The target is a putative ArsR family transcriptional regulator from Mycobacteriales, possibly one domain of it: MLHAAPTLDEQVDILKALADPVRLDLLRRIAAVDEMACTDLVDESHVSASTVSYHVKTLRTAGLVQVRKEGRNFHYTYRPETARALAAALNSLG

The starting design is an 87-residue minibinder: GSFSREAVEKLRRKFAEKGLLKKKEGFLELGFDLSSVEGVAEVARQDKTPEGQQKIKEAMDKSKWSYEQMMEFWDAIDEFFEELESQ

Predicted starting complex, target first:
């Protein structure tokens, strides 16, 4: 079980997840609220539901977003701990 | 492929439970038969790369899945890989 700084592979996965302008925009929208309903995200992002689902899957796998399922509804919360851990890892290079 | 048949069959059953096999024509068009163990294994392999994930997205679009069906699919796939990692 991982209790500390992300591994090199985990750092790369986070970086890859952030390296897409559409996905980064979605992440910014999720981070701007306490909890983002999937339907609201789809409506305001102007991209298809399939595109949202694909990008959210990538963000979730990288640990940047937490998904809460309530019946048939999905809600997203930004996880700042993941970005903070990456930033700390990059800062340790110097 | 490289996954155990038992794990893949469990994933296939979860797809059936979530109603995903009713609208699978987009997956069939791309060469993935979600009703078979072999097809489910191949879809799971596609999830291991961004290019494969994009193919899955296209299959979902062609199958006219709802966003709930798409998220149920991703949830099942993530659970499948989580269970494999816990072994």
């Amino acid at each position: 079980m991982l209790h500390a700084a992300p591994t090199l592979d985990e750092q790369v996965d986070i970086l890859k997840a952030l390296a897409d302008p559409v996905r980064l925009d979605l992440l910014r929208r999720i981070a701007a609220v306490d909890e983002m309903a999937c339907t609201d995200l789809v409506d305001e992002s102007h991209v298809s539901a399939s595109t949202v689902s694909y990008h959210v899957k990538t963000l979730r796998t990288a640990g940047l977003v937490q998904v809460r399922k309530e019946g048939r509804n999905f809600h997203y919360t930004y996880r700042p701990e993941t970005a903070r851990a990456l930033a700390a890892a990059l800062n340790s290079l110097g | 492929g490289s996954f155990s048949r038992e794990a893949v069959e469990k994933l296939r059953r979860k797809f059936a439970e979530k109603g995903l096999l009713k609208k699978k024509e987009g997956f069939l068009e791309l060469g993935f038969d979600l009703s078979s163990v072999e097809g489910v294994a191949e879809v799971a392999r596609q999830d291991k790369t961004p290019e494969g994930q994009q193919k899955i997205k296209e299959a979902m679009d062609k199958s006219k899945w709802s966003y709930e069906q798409m998220m149920e699919f991703w949830d099942a796939i993530d659970e499948f890989f989580e269970e494999l990692e816990s072994q």

The site comprises the target's helical residues C38, V42, A49 to Y54, V56, K57 and R60, its strand residues V67, K69, F74 and Y76, and its loop residues S48 and R72. The binder meets it mainly with helices 4 and 5. All structures and effects on binding here are computed, and none is measured in a laboratory. Every replacement is made in the binder, on the running best, which is initially the starting design.

Q: For the W74Q variant, in which direction does predicted binding change?

A: Upward: it improves, and W74Q is carried forward. In helix 5, glutamine keeps tryptophan's hydrogen bond to target S53 and its contact with target K57. Binder M71 leaves target S53, but target Y54 gains a hydrogen bond from binder D47 and contact with binder I56 and M60. The slimmer side chain may let the binder settle around that tyrosine.

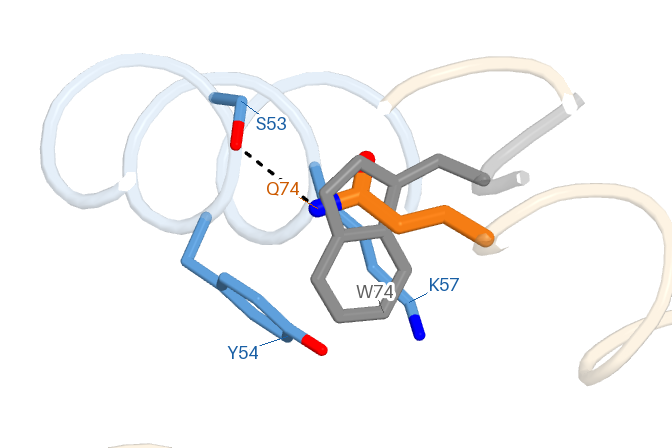
W74Q, with the old side chain gray, the new one orange, and target S53, Y54 and K57 blue. Each close-up shows one of several predicted models, with close polar atoms joined by dashes; the text counts only contacts that most of the models share.

Q: Is the M70Y variant predicted to be a better binder than the running best?

A: No, a far poorer one. M70, in helix 5, lies against target A49, S50 and S53, and with tyrosine no reliable bound arrangement emerges. These small residues probably bring the target's backbone too close for a rigid ring.

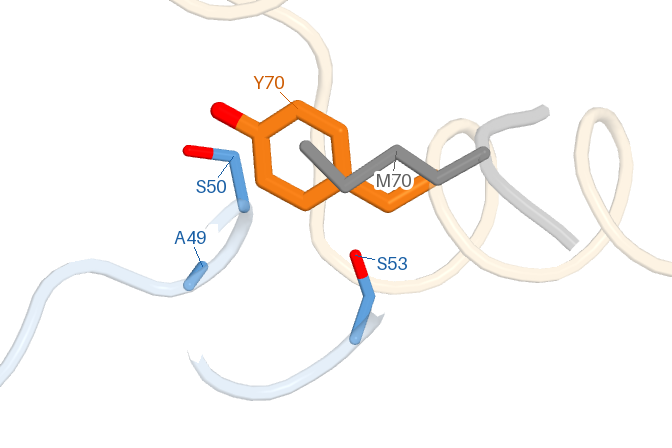
M70Y beside target A49, S50 and S53.

Q: Does D47Y affect how the binder is expected to bind?

A: It seems to: predicted binding weakens greatly. From helix 3, D47 forms a hydrogen bond with target Y54 and a salt bridge with target K57. The variant cannot be placed with confidence, plausibly because tyrosine removes the charge and adds bulk.

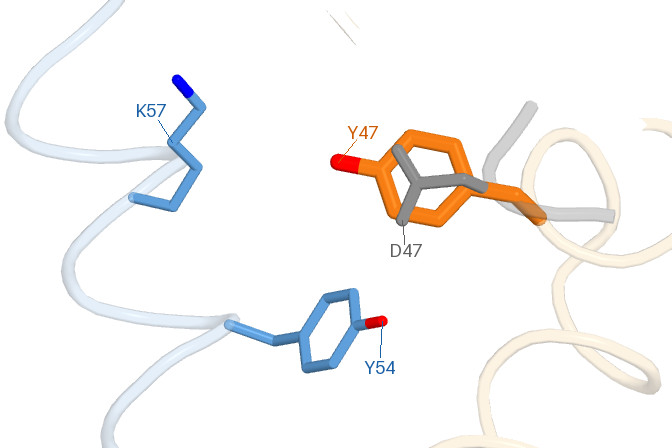
D47Y with target Y54 and K57.

Q: Which way does D61K move predicted binding?

A: Steeply downward. D61, in helix 4, hydrogen-bonds to target S50, and with lysine the complex becomes uncertain. A short carboxylate readily accepts a bond from serine's hydroxyl, a role the long, positive lysine cannot fill.

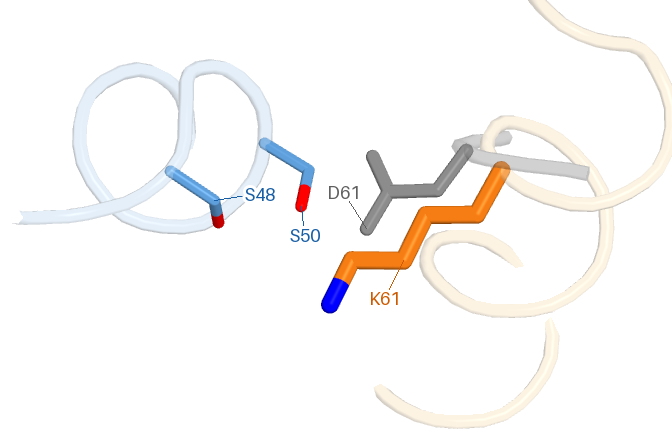
D61K near target S48 and S50.

Q: Is D61R expected to bind better than the running best?

A: No, much more poorly. Arginine likewise displaces the aspartate bonded to target S50 and leaves no dependable binding mode. Both replacements suggest a need for a short acceptor here, though they do not separate length from charge.

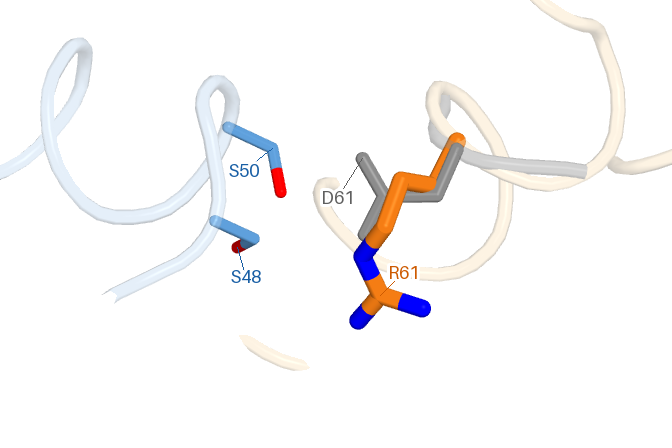
D61R, laid onto the earlier design's pose, near target S48 and S50.

Q: Does F73V make a difference to modelled binding?

A: It seems to: binding weakens greatly. F73, in helix 5, only grazes target Y54, and valine makes no lasting contact. Target S53 also exchanges binder M70 for M71. These small changes do not explain so large a drop; perhaps the ring supports the binder's own fold.

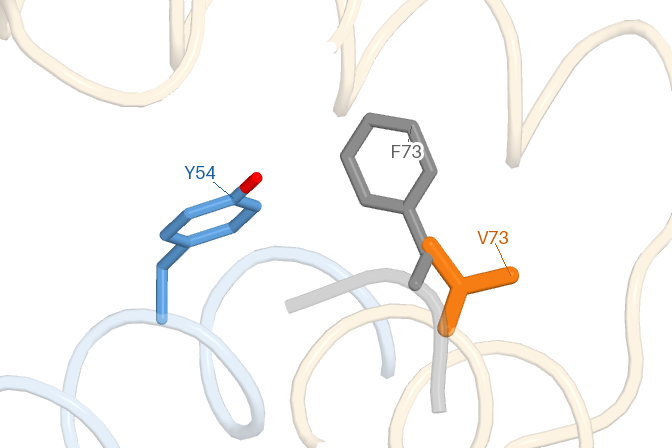
F73V with target Y54.

Q: For L84E, what is the direction of any predicted change?

A: There is essentially none, and the running best stands. Near the end of helix 5, neither leucine nor glutamate has steady contact with the target, which presumably makes the new charge tolerable.

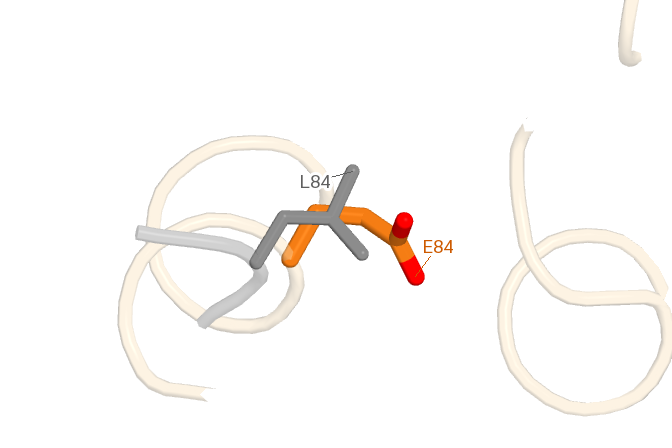
L84E, with no target residue close enough to be drawn.

Q: Does M71F make a better predicted binder than the running best?

A: No, they are on par, so methionine stays. M71, in helix 5, rests on target F74, and phenylalanine also reaches target R60 and V67. However, binder Y67 loses touch with target A49 and V52, so the gains and losses may cancel.

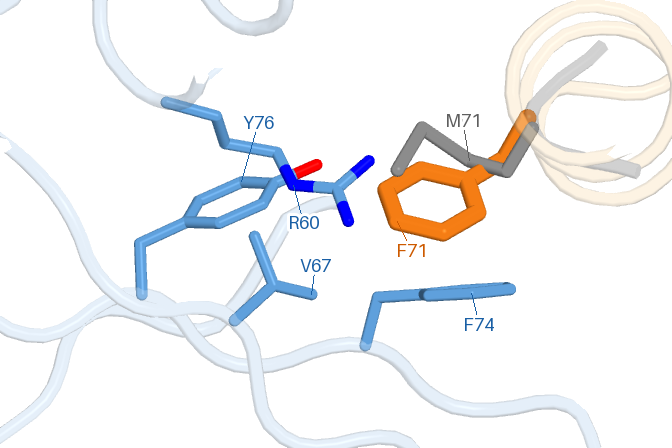
M71F with target R60, V67, F74 and Y76.

Q: Does M70F alter the expected binding?

A: It seems to: binding is predicted to be far weaker. Methionine's fit against target A49, S50 and S53 gives way to an uncertain placement of the binder. Since phenylalanine fares like tyrosine, the likely problem is the ring itself rather than the hydroxyl.

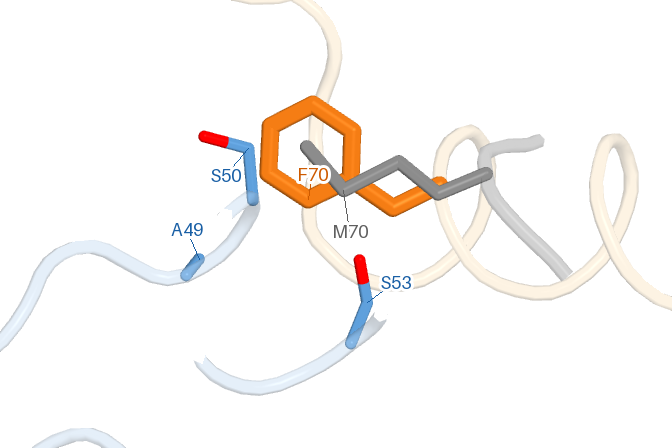
M70F beside target A49, S50 and S53.

Q: In which direction does E72A shift predicted binding?

A: Neither, appreciably, and it is not kept. Alanine gives up the salt bridge from this helix 5 position to target K69, while binder Y67 gains target F74 and loses V42. The bridge appears dispensable, as charge pairs exposed to water often are.

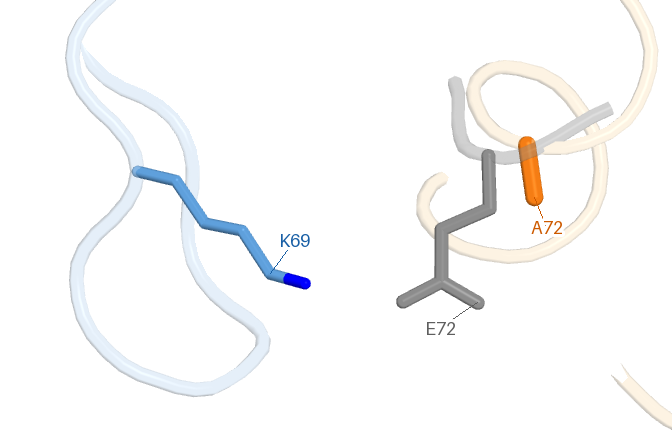
E72A with target K69.

Q: Is the D75F variant expected to bind better than the running best?

A: Yes, it is the better predicted binder, and D75F joins W74Q. In helix 5, aspartate's salt bridge with target R60 is exchanged for a ring lying against target R60 and F74. Covering the arginine's flank and an aromatic neighbor probably outweighs the lost charge pair, especially as binder D78 still pairs with R60.

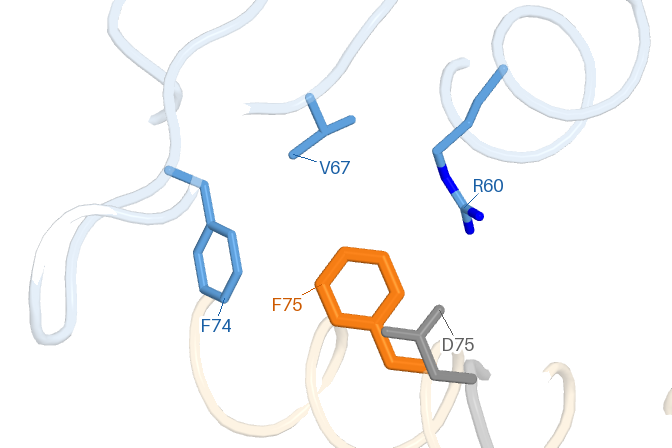
D75F with target R60, V67 and F74.

Q: Does M71K affect modelled binding?

A: It seems to: binding weakens greatly. Lysine still touches target F74 and adds a hydrogen bond to the backbone of target R72, but the binder shifts. Binder E51 and Q53 find new partners, while binder D47 and I56 lose target Y54. Given that methionine and phenylalanine both suit this position, a positive charge probably sits badly on this nonpolar patch flanked by basic residues.

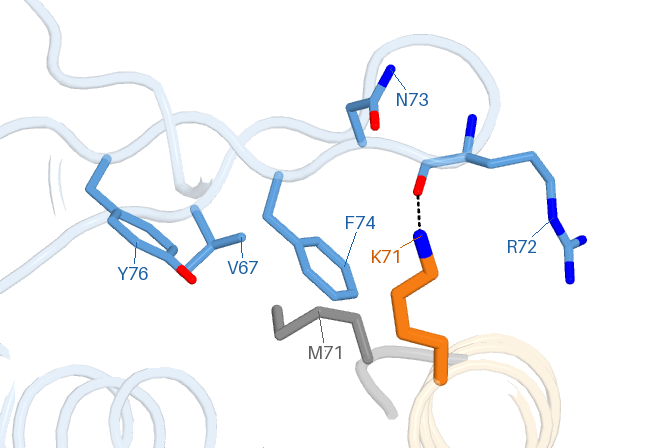
M71K with target V67, R72, N73, F74 and Y76.

Q: Which way does predicted binding go with Q74L?

A: Downward: it deteriorates. Leucine keeps glutamine's contacts with target S53, Y54 and K57 but cannot hydrogen-bond to S53. Binder M71 and D78 add contacts with target S53 and K57, respectively, apparently without making up for the lost bond.

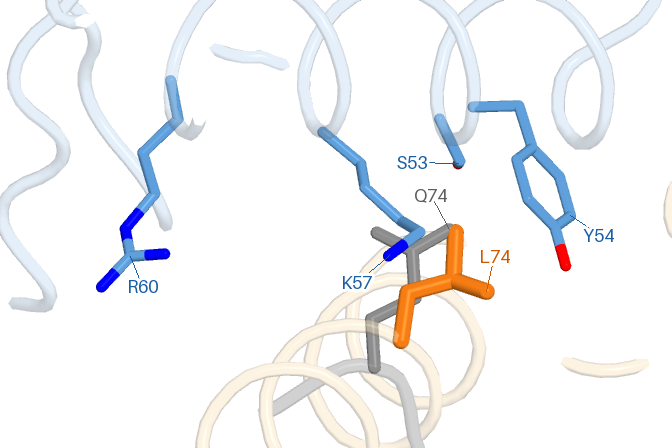
Q74L with target S53, Y54, K57 and R60.

Q: Is E68Q a better predicted binder than the running best?

A: No, they are about level, and glutamate stays. In helix 5, glutamine loses the salt bridge to target R72 yet still lies along target R72 and F74. The side chain's shape seems to matter more than its charge.

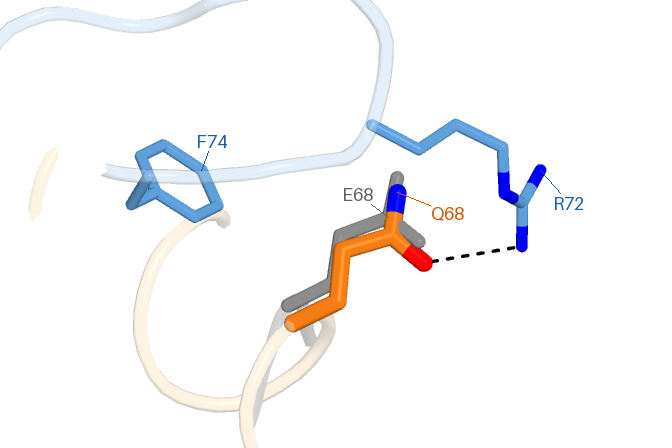
E68Q with target R72 and F74.

Q: Does Q74F change how the binder is expected to bind?

A: It seems to: predicted binding is much weaker. The ring touches target S53, Y54 and K57 without the hydrogen bond to S53. Binder K57 gains a hydrogen bond to target T51, but binder M60 loses target S50 and Y54, and binder M70 loses target A49. Leucine lacks the bond, tryptophan is bulky, and phenylalanine has both drawbacks, which may explain why glutamine outdoes them all.

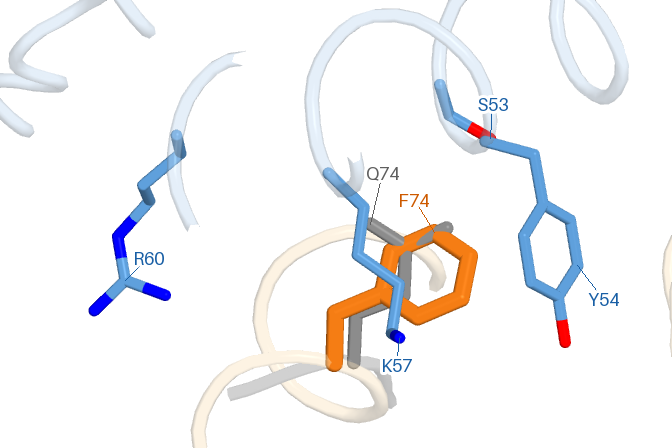
Q74F with target S53, Y54, K57 and R60.

Q: For the binder's K57N, in which direction does modelled binding move?

A: Downward: it deteriorates. This helix 4 lysine stretches across target S50, T51 and Y54, whereas asparagine no longer reaches T51. Lysine's long hydrocarbon stem probably supplies useful surface contact.

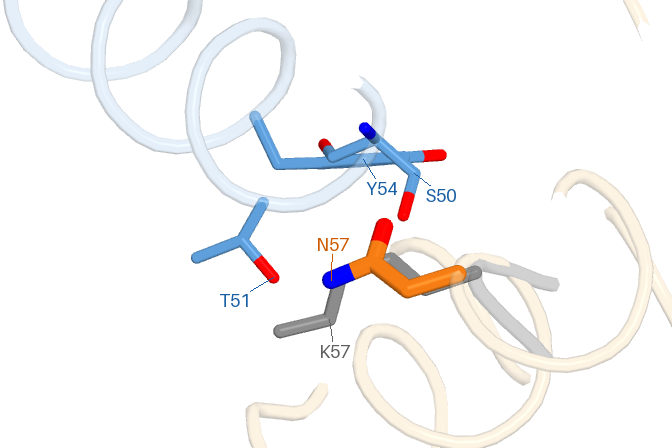
Binder K57N with target S50, T51 and Y54.

Q: Is D78W predicted to bind better than the running best?

A: No, it is a poorer binder. D78, in helix 5, forms salt bridges with target K57 and R60, and tryptophan merely leans on R60. Binder M71 gains target Y76, but binder F75 loses target R60, binder M70 loses target S53, and binder E68 loses its bridge to target R72. The indole likely disturbs its neighbors as well as removing a well-placed charge.

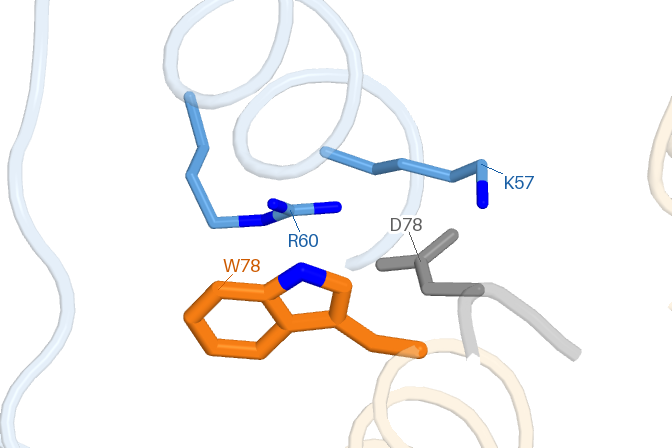
D78W with target K57 and R60.

Q: Does E68F have an effect on predicted binding?

A: It seems to: binding weakens greatly. Glutamate lies against target R72 and F74, but the variant docks differently, with the ring against target E10, D13, I14 and A62 and a backbone hydrogen bond to E10. Because glutamine is tolerated, the ring's bulk or nonpolar character is a likelier cause than the lost charge.

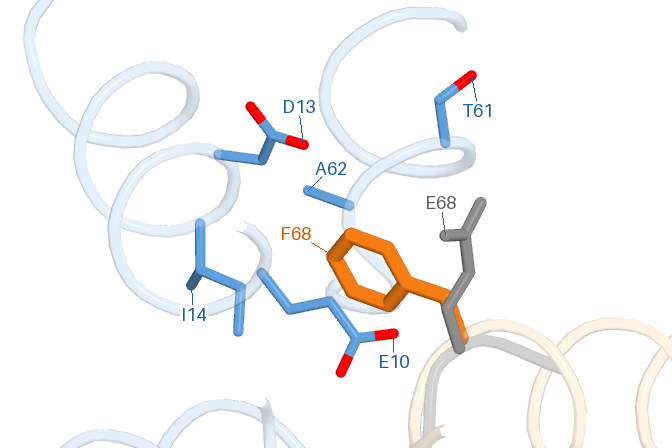
E68F, with the old binder laid onto the new pose, near target E10, D13, I14, T61 and A62.

The best design overall is W74Q+D75F, which has a confidently modelled interface and is predicted to bind far better than the start: GSFSREAVEKLRRKFAEKGLLKKKEGFLELGFDLSSVEGVAEVARQDKTPEGQQKIKEAMDKSKWSYEQMMEFQFAIDEFFEELESQ

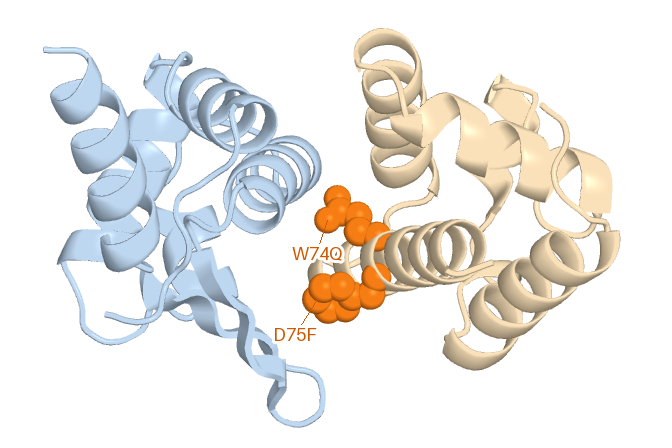
The final complex, with the target pale blue, the binder pale orange, and the side chains that differ from the start as orange spheres.

The predictions favor a binder that fits closely around the target's helix from A49 to R60. They favor a compact hydrogen-bonding glutamine at binder position 74 for target S53, and a flexible methionine at 70 over target A49, S50 and S53. They favor aspartate at binder 61 for target S50, at 47 for target Y54 and K57, and at 78 for target K57 and R60, with a long lysine at binder 57 reaching target T51. Toward target F74, they favor phenylalanine at binder 75, methionine or phenylalanine at 71, and glutamate or glutamine at 68. Binder Y67 makes broad contact, including a hydrogen bond to target Y76, but is never varied.

In the binder, the predictions argue against the aromatic replacements tried at 47, 68, 70, 74 and 78, leucine at 74, positive charge at 61 or 71, and shortening K57 or F73. Binder positions 72 and 84 appear more forgiving.